# Tuning a minibinder against thymidylate synthase

The surface this binder covers on thymidylate synthase runs from a stretch of exposed β-strand, flanked by a loop and a helix, across to a group of helices bearing arginines and lysines. The binder is a helical miniprotein of 66 residues.

Target sequence: MTPVNILDIKDRAQFRQWLIENHATERECWVVAKRGKTQPEDALWYLDAVEEALCFGWIDSTLKSVNGEPLQRFGPRTKSGKWTELNKERCRRLEKLRLMTESGRKACPDLNAKFEIMPEIITAFKKTPFAWENFQAMPSLYQRVRIDNIHRVKSKPELFNSRLQKLIEASAKGEMIGDWHDFGRLLDY

Starting binder: MKLTDEEFNELMILYYELTENDPEMVSFSFEELADMDEDELKALFKKLRKRYPSEQLDEFYDKYFN

Modelled complex:
């Protein structure tokens, strides 16, 4: 696979401008998108790139090394693509901030649909003292993101059970695990 | 063991190179891989070593998981 549209992008405003001009006609782009806990000074932050892509119905996918730089691929979401609870919440926030475009809205699933936990997960939680009560007291987004993380691997029983058991054990101690709020962006918006 | 952002990028680039055209390997998005803990990553790469034996993958595995 040969990358198409390798961009020299240094902040989210530049990435947004490229998407404005190109999202409807192009099928991919490749950017350096820096990771980390905070926004980098003269580079595109990965979280900012993901947010702008969502605004136009695009999504990140694979990563390649090109001339020693890790290039992140972005392209239009497919109709059959699955939506994480984390990305759904990102879209809710982006709409409230008035950053979402009509193309992004058309790509979204029903963001008002109820999130339901598989009954066998609830049954497993209830076998460990305090786990279910503590989990239910945790933030709603946390609950959705962590359960979604388990739902997505239900076809892999060993991974499913491992993730479920780790979540139950942490919940029994009143502890949260994993990232779920985009360094605070998804809190109080 | 905590991977740096650069080490994680190396891990993911290798993952995608190996699985790009393999329909039997379940494809994880970059964020899904980033949400994996060390045990899950180790197990994933153990499967990759078995499916795609190579000196490069063995060296990578020994560096980051042993």
């Amino acid at each position: 696979m040969t990358p198409v549209n390798i961009l020299d992008i240094k902040d989210r405003a530049q990435f947004r401008q490229w998407l404005i001009e190109n999202h409807a006609t192009e099928r991919e782009c490749w950017v350096v998108a820096k990771r980390g806990k905070t926004q980098p000074e003269d580079a595109l932050w990965y979280l900012d790139a993901v947010e702008e892509a969502l605004c136009f119905g695009w999504i990140d996918s694979t990563l390649k090394s090109v001339n020693g730089e890790p290039l992140q691929r972005f392209g239009p979401r497919t109709k059959s693509g699955k939506w994480t609870e984390l990305n759904k919440e990102r879209c809710r926030r982006l709409e409230k901030l008035r950053l979402m475009t009509e193309s992004g809205r058309k790509a979204c699933p029903d963001l008002n649909a109820k999130f339901e936990i598989m009954p066998e997960i609830i049954t497993a939680f209830k076998k460990t003292p305090f786990a279910w009560e503590n989990f239910q007291a945790m933030p709603s987004l946390y609950q959705r993101v962590r359960i979604d993380n388990i739902h997505r691997v239900k076809s892999k029983p060993e991974l499913f059970n491992s993730r479920l058991q780790k979540l139950i054990e942490a919940s029994a101690k009143g502890e949260m695990i994993g990232d779920w709020h985009d360094f605070g962006r998804l809190l109080d918006y | 063991m905590k991977l740096t952002d650069e080490e994680f990028n190396e891990l993911m680039i290798l993952y995608y190179e190996l699985t790009e055209n393999d329909p039997e390997m379940v494809s994880f998005s970059f964020e899904e891989l980033a949400d994996m803990d060390e045990d899950e990553l180790k197990a994933l790469f153990k499967k990759l070593r078995k499916r795609y034996p190579s000196e490069q993958l063995d060296e990578f595995y020994d560096k980051y998981f042993n």

All structures and binding outcomes here are computed, and none has been measured at the bench. Each mutant is made from, and compared with, the best design so far, which we call the parent.

## The strand and its surroundings

We begin with Tyr16His in the binder's first helix, where the tyrosine rests against Thr62 and Leu63 of the target strand. The Tyr16His variant is predicted to bind worse and is dropped. Histidine only grazes those residues, so in this setting the smaller ring probably covers too little of the strand.

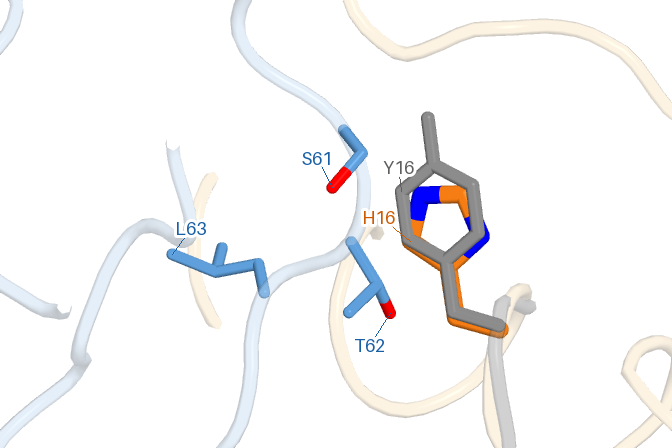
Tyr16His beside target Ser61, Thr62 and Leu63, with the old side chain gray, the new one orange and target residues blue. Only one of the repeated predictions is pictured each time, with dashes for its possible hydrogen bonds; only those that persist from model to model count as bonds in the text.

Glu31Trp replaces a second-helix glutamate that lies against target Tyr46 and pairs with Arg90, though close to the like charge of Asp60. The swap is a predicted loss for binding. Tryptophan settles on target Ile59 and Asp60, while binder Glu20 and Glu32 lose their salt bridges and Asp35 gains one. The new packing apparently does not repay giving up Arg90 and rearranging other contacts.

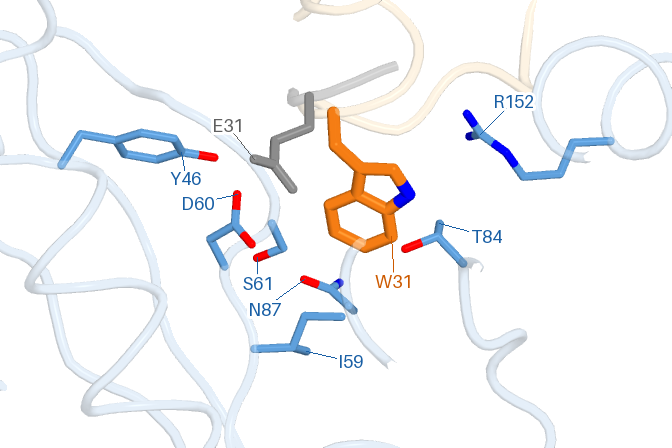
Glu31Trp with target Tyr46, Ile59 and Asp60.

Met12Phe/Ile13Thr/Glu20Val/Phe30Ser changes much of the strand-facing side. On the target, the methionine brushes Leu63, the isoleucine covers Leu63, Lys64, Ser65 and Pro70, the glutamate pairs with Lys64, and the phenylalanine sits among Arg35, Tyr46 and Leu63. On this prediction, the combination would make binding weaker. Binder Phe12 reaches target Leu63, and Ser30 hydrogen-bonds to target Arg35, Tyr46 and Asp60, but Thr13 keeps only target Ser65 and Val20 has no lasting partner. Lost hydrophobic packing is a plausible cause, though no single swap can be blamed.

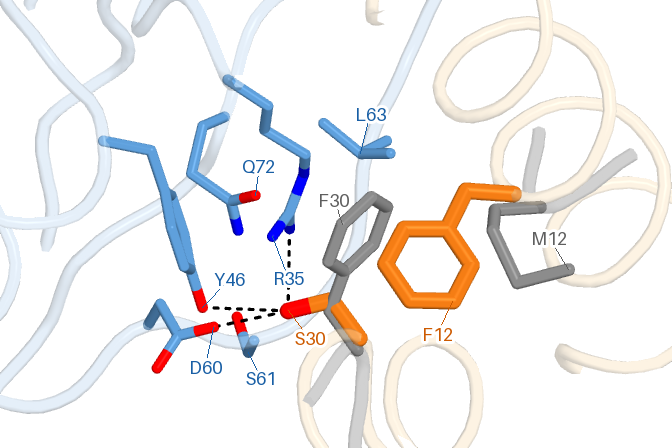
Phe30Ser and Met12Phe with target Arg35, Tyr46, Asp60 and Leu63.

## The third helix and target Arg163

Glu40Met alters the binder's third helix, where the glutamate lies against target Leu159 and Arg163 and forms a salt bridge with the arginine. Predicted affinity after Glu40Met is sharply reduced. The binder can no longer be placed reliably, so there are no new contacts to read. Methionine offers length without charge, which suggests that the salt bridge matters.

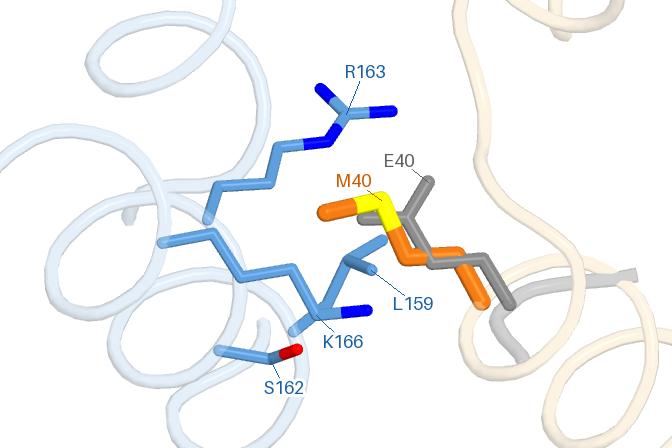
Glu40Met with target Leu159, Arg163 and Lys166.

Phe28His/Glu40Arg changes that same glutamate along with a loop phenylalanine that leans on target Lys156. Put simply, the pair is expected to make this binder stick far less tightly. Again no dependable binding mode emerges. Repulsion between the new arginine and target Arg163 is a likely reason, although Phe28His may contribute.

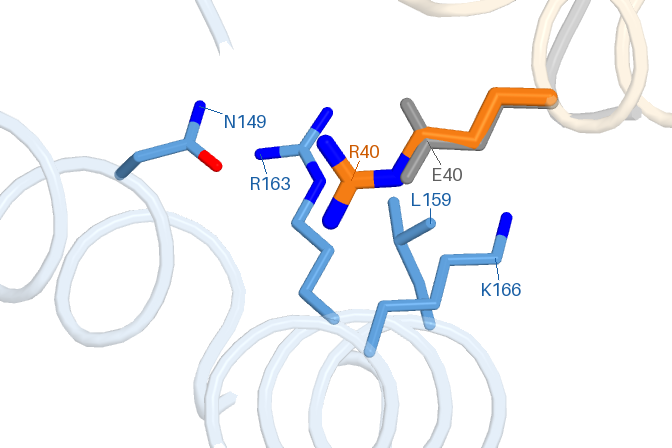
Glu40Arg, with the mutant laid onto the parent's pose, near target Leu159, Arg163 and Lys166.

## Acidic side chains across the interface

Glu20Tyr exchanges the first-helix partner of target Lys64 for an aromatic ring. This variant is modelled as a poorer binder and is set aside. The salt bridge goes and tyrosine finds no steady contact, perhaps because this spot offers polar partners but little for a large ring to lie on.

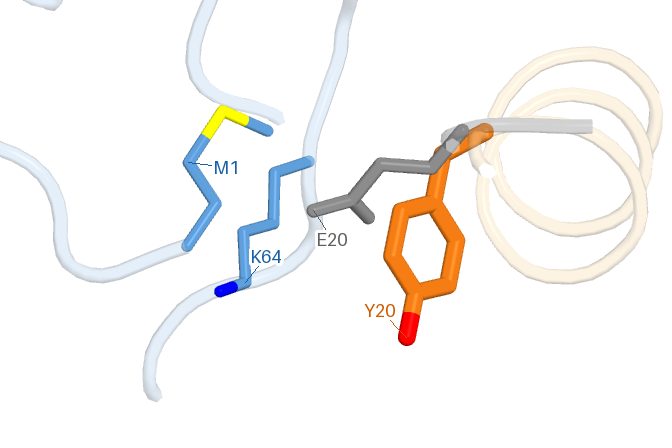
Glu20Tyr with target Met1 and Lys64.

Glu31Leu returns to the glutamate between target Tyr46, Asp60 and Arg90. Glu31Leu is a computed loss for binding. Leucine touches target Thr84 instead, and binder Asp35 leaves target Arg146 and Asn149 for Arg152. With both tryptophan and leucine faring worse, the attraction to Arg90 seems to outweigh any repulsion from Asp60.

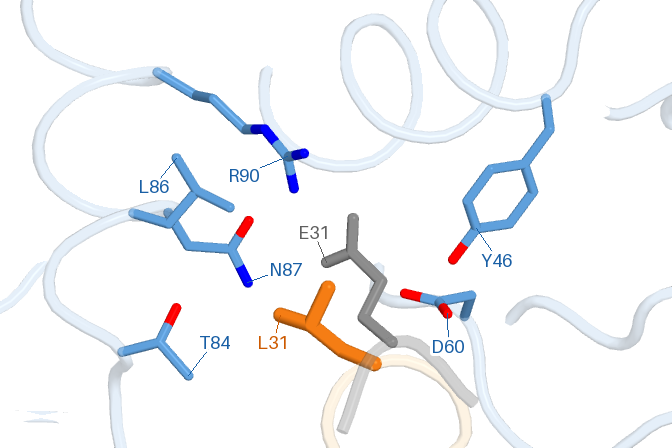
Glu31Leu with target Tyr46, Asp60, Thr84 and Arg90.

Asp39Glu lengthens a third-helix acid that pairs with target Lys166. On this prediction, binding would be about the same, so the parent stays. Glutamate makes the same salt bridge, and the flexible lysine presumably accommodates the extra methylene.

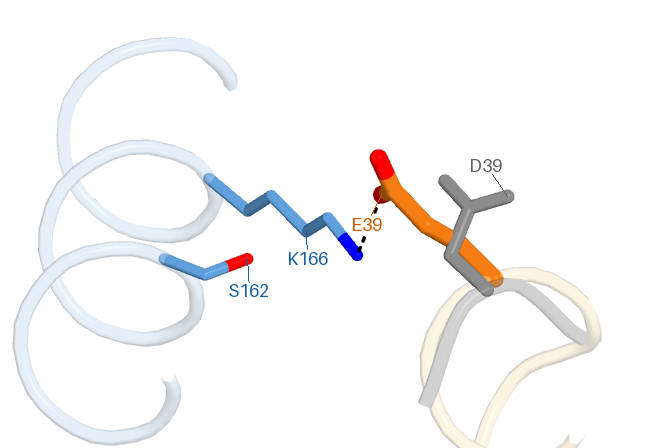
Asp39Glu with target Ser162 and Lys166.

Glu32Asp shortens a second-helix acid that both lies along target Arg152 and pairs with its charge. Modelled affinity after Glu32Asp is essentially unchanged, and the swap is not kept. Aspartate retains the salt bridge without the packing, and binder Asp35 also engages that arginine. This may offset the contacts that binder Glu20 and Glu31 lose with target Lys64 and Tyr46, respectively.

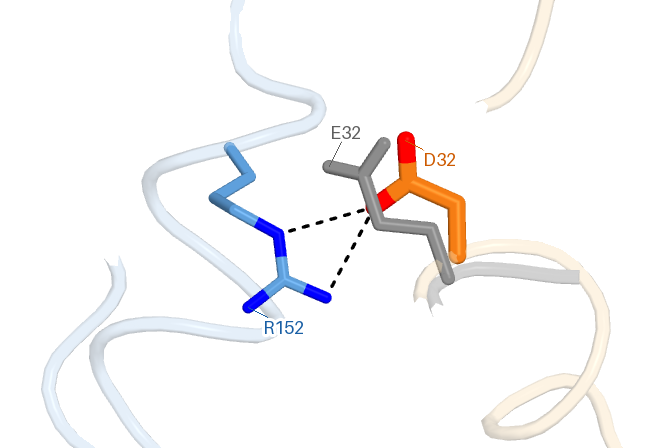
Glu32Asp with target Arg152.

## Aromatic rings around target Leu63

Phe30Tyr adds a hydroxyl to the second-helix ring seated among target Arg35, Tyr46 and Leu63. Put simply, it is predicted to make the binder stick more tightly, and this mutant becomes the parent. The ring keeps its packing and gains a hydrogen bond to Arg35, the likely source of the improvement. Binder Glu20 loses its bridge to target Lys64, so that pairing appears dispensable.

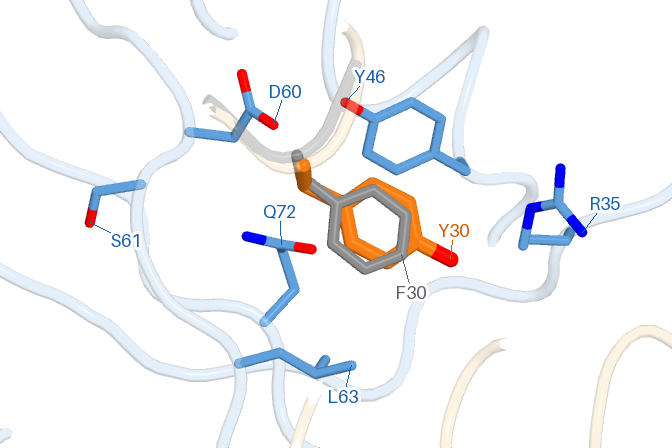
Phe30Tyr with target Arg35, Tyr46 and Leu63.

Tyr16Ser/Glu32Asn/Asp37Glu/Glu40Lys spans the interface. On the target, the tyrosine covers Thr62 and Leu63, while the acids pair with Arg152, Lys166 and Arg163, respectively. The variant is predicted to bind far worse and is discarded. It has no trustworthy placement on the target. Reversing the charge at binder position 40 fits the earlier losses there, but the other swaps could share the blame.

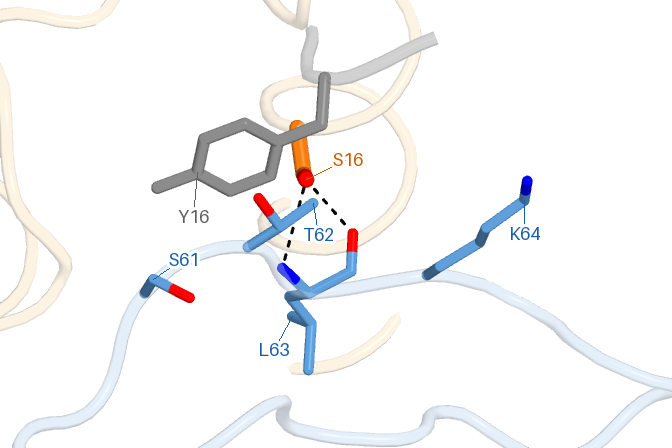
Tyr16Ser with target Thr62, Leu63 and Lys64.

Tyr16His now comes alone on the Tyr30 parent, again replacing the ring over target Thr62 and Leu63. It is a large predicted loss for binding. Histidine stays against Thr62 and hydrogen-bonds to the Leu63 backbone but no longer packs against that leucine, and binder Asp5 loses a salt bridge to target Arg35. The hydrogen bond seems a poor trade for what is lost.

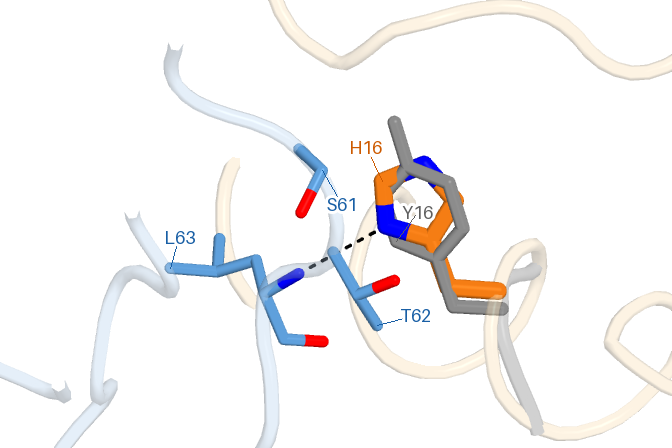
Tyr16His with target Ser61, Thr62 and Leu63.

## Around target Thr62 and Arg152

Glu20Asn/Asp35Glu changes a glutamate that by now only skims target Met1, and a second-helix aspartate that pairs with target Arg146 and hydrogen-bonds to Asn149. On this prediction, the pair would make binding stronger, and both swaps pass into the parent. Asn20 hydrogen-bonds to target Thr62, and Glu35 pairs with target Arg152. Binder Tyr30 also gains packing against target Gln72, and binder Lys47 a salt bridge to target Glu158. Better-matched polar partners may explain the gain, but the credit cannot be divided between the swaps.

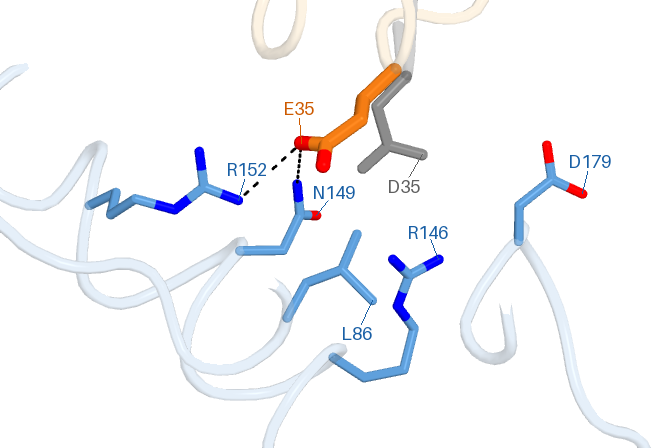
Asp35Glu with target Arg146, Asn149 and Arg152.

Next comes Ile13His/Phe28Gln/Glu32Trp/Lys47His. The isoleucine covers target Leu63 through Ser65 and Pro70, the phenylalanine leans on target Lys156, and the glutamate and lysine pair with target Arg152 and Glu158. Expected affinity after these swaps is greatly reduced. No credible complex remains to inspect. Removing hydrophobic contacts and charge pairs together probably costs too much, though their shares are unknown.

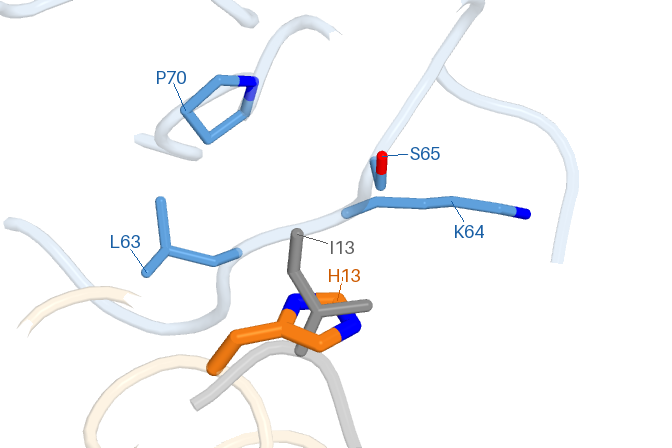
Ile13His with target Leu63, Lys64, Ser65 and Pro70.

Tyr16His/Asn20Glu replaces the ring over target Thr62 and Leu63 along with the asparagine bonded to Thr62. Put simply, the modelled binder sticks much less tightly. His16 contacts only the threonine, and Glu20 scarcely reaches target Lys64. Binder Val26 picks up target Lys156, but binder Asp5 and Lys47 lose their salt bridges. A looser hold on the strand is the likely cause.

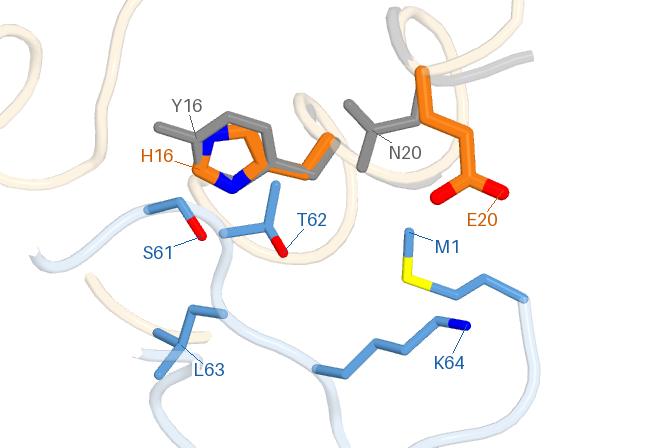
Tyr16His and Asn20Glu with target Thr62, Leu63 and Lys64.

## From target Leu63 to Leu159

Met12Ala/Tyr16His/Ala34Leu/Met36Tyr changes the same tyrosine over target Thr62 and Leu63, plus three lightly engaged residues. Binder Met12, Ala34 and Met36 just brush target Leu63, Arg35 and Arg163, respectively. This variant is a keeper, predicted to bind better, and all four swaps enter the parent.

Ala12 now sits against target Leu63, Leu34 against target Arg35 and Tyr46, and Tyr36, in a loop, against target Leu159. His16 packs against both Thr62 and Leu63 while hydrogen-bonding to the leucine's backbone. Binder Ser29 and Glu31 also gain contacts with the strand, although some others go, including the bridge from binder Glu32 to target Arg152. Since histidine alone was harmful, its surroundings seem decisive. The small alanine may let the helix settle closer, or the added packing may simply outweigh a cost at position 16.

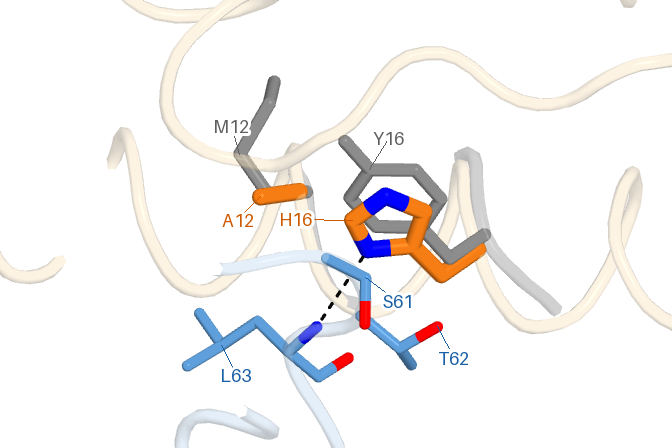
Tyr16His and Met12Ala with target Ser61, Thr62 and Leu63.

Phe28Tyr/Tyr30Leu/Asp39Gln/Glu40Ser touches both sides of the site. Binder Phe28 now only grazes target Lys156, and the acids pair with target Lys166 and Arg163. Binder Tyr30 nestles among target Arg35, Tyr46, Leu63 and Gln72, with hydrogen bonds to Arg35 and, backbone to backbone, Ser61. The set is a large computed loss for binding, and the parent stands. The binder shifts position, with Tyr28 against target Lys156 and Leu159 and Ser40 hydrogen-bonded to target Lys166, while Leu30 and Gln39 hold nothing consistently. Losing the ring and the acids together probably loosens both sides.

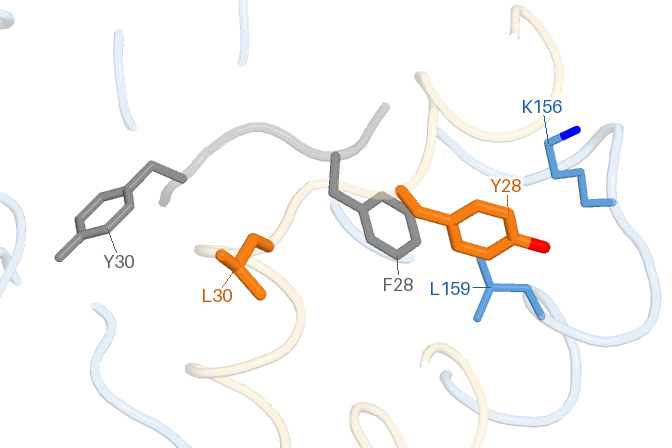
Tyr30Leu and Phe28Tyr, with the old binder laid onto the new pose, near target Lys156 and Leu159.

## The whole interface

The best design carries Met12Ala/Tyr16His/Glu20Asn/Phe30Tyr/Ala34Leu/Asp35Glu/Met36Tyr. It is predicted to bind far better than the starting binder, with a confidently modelled interface.

Final binder: MKLTDEEFNELAILYHELTNNDPEMVSFSYEELLEYDEDELKALFKKLRKRYPSEQLDEFYDKYFN

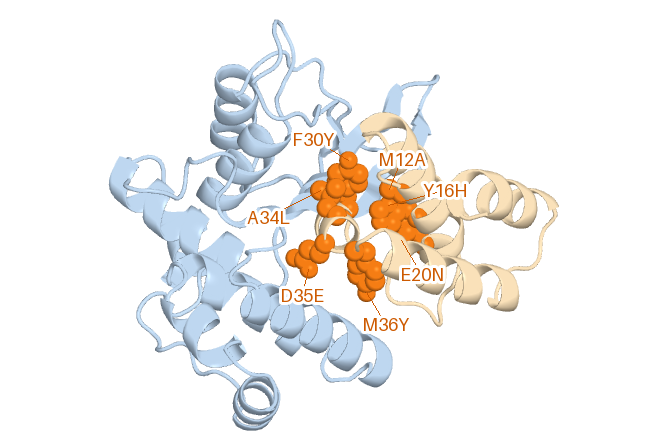
The final complex, with the target pale blue, the binder pale orange and side chains that differ from the start as orange spheres.

The predictions favor close packing around target Leu63, Arg35 and Tyr46. Tyrosine at binder position 30 is the best-supported choice, supplying both a ring and a hydrogen bond. Binder Ile13 covers the strand, and the small, polar Asn20 meets target Thr62. Binder Ala12, His16, Leu34 and Tyr36 are supported only as a set, and without those companions tyrosine is preferred at position 16.

Against the target's basic residues, the predictions favor acids, most clearly binder Glu40 facing Arg163 and binder Glu31 facing Arg90. Glu35 complements target Arg152, and Asp37 and Asp39 complement target Lys166. Either acid serves at binder positions 32 and 39 in the starting design. The changes to avoid are removing or reversing the charge at 40, putting hydrophobic side chains at 31, and placing a bulky ring at 20. Combinations that give up the ring at 30 or make position 13 polar also fare poorly, though neither change was tried alone.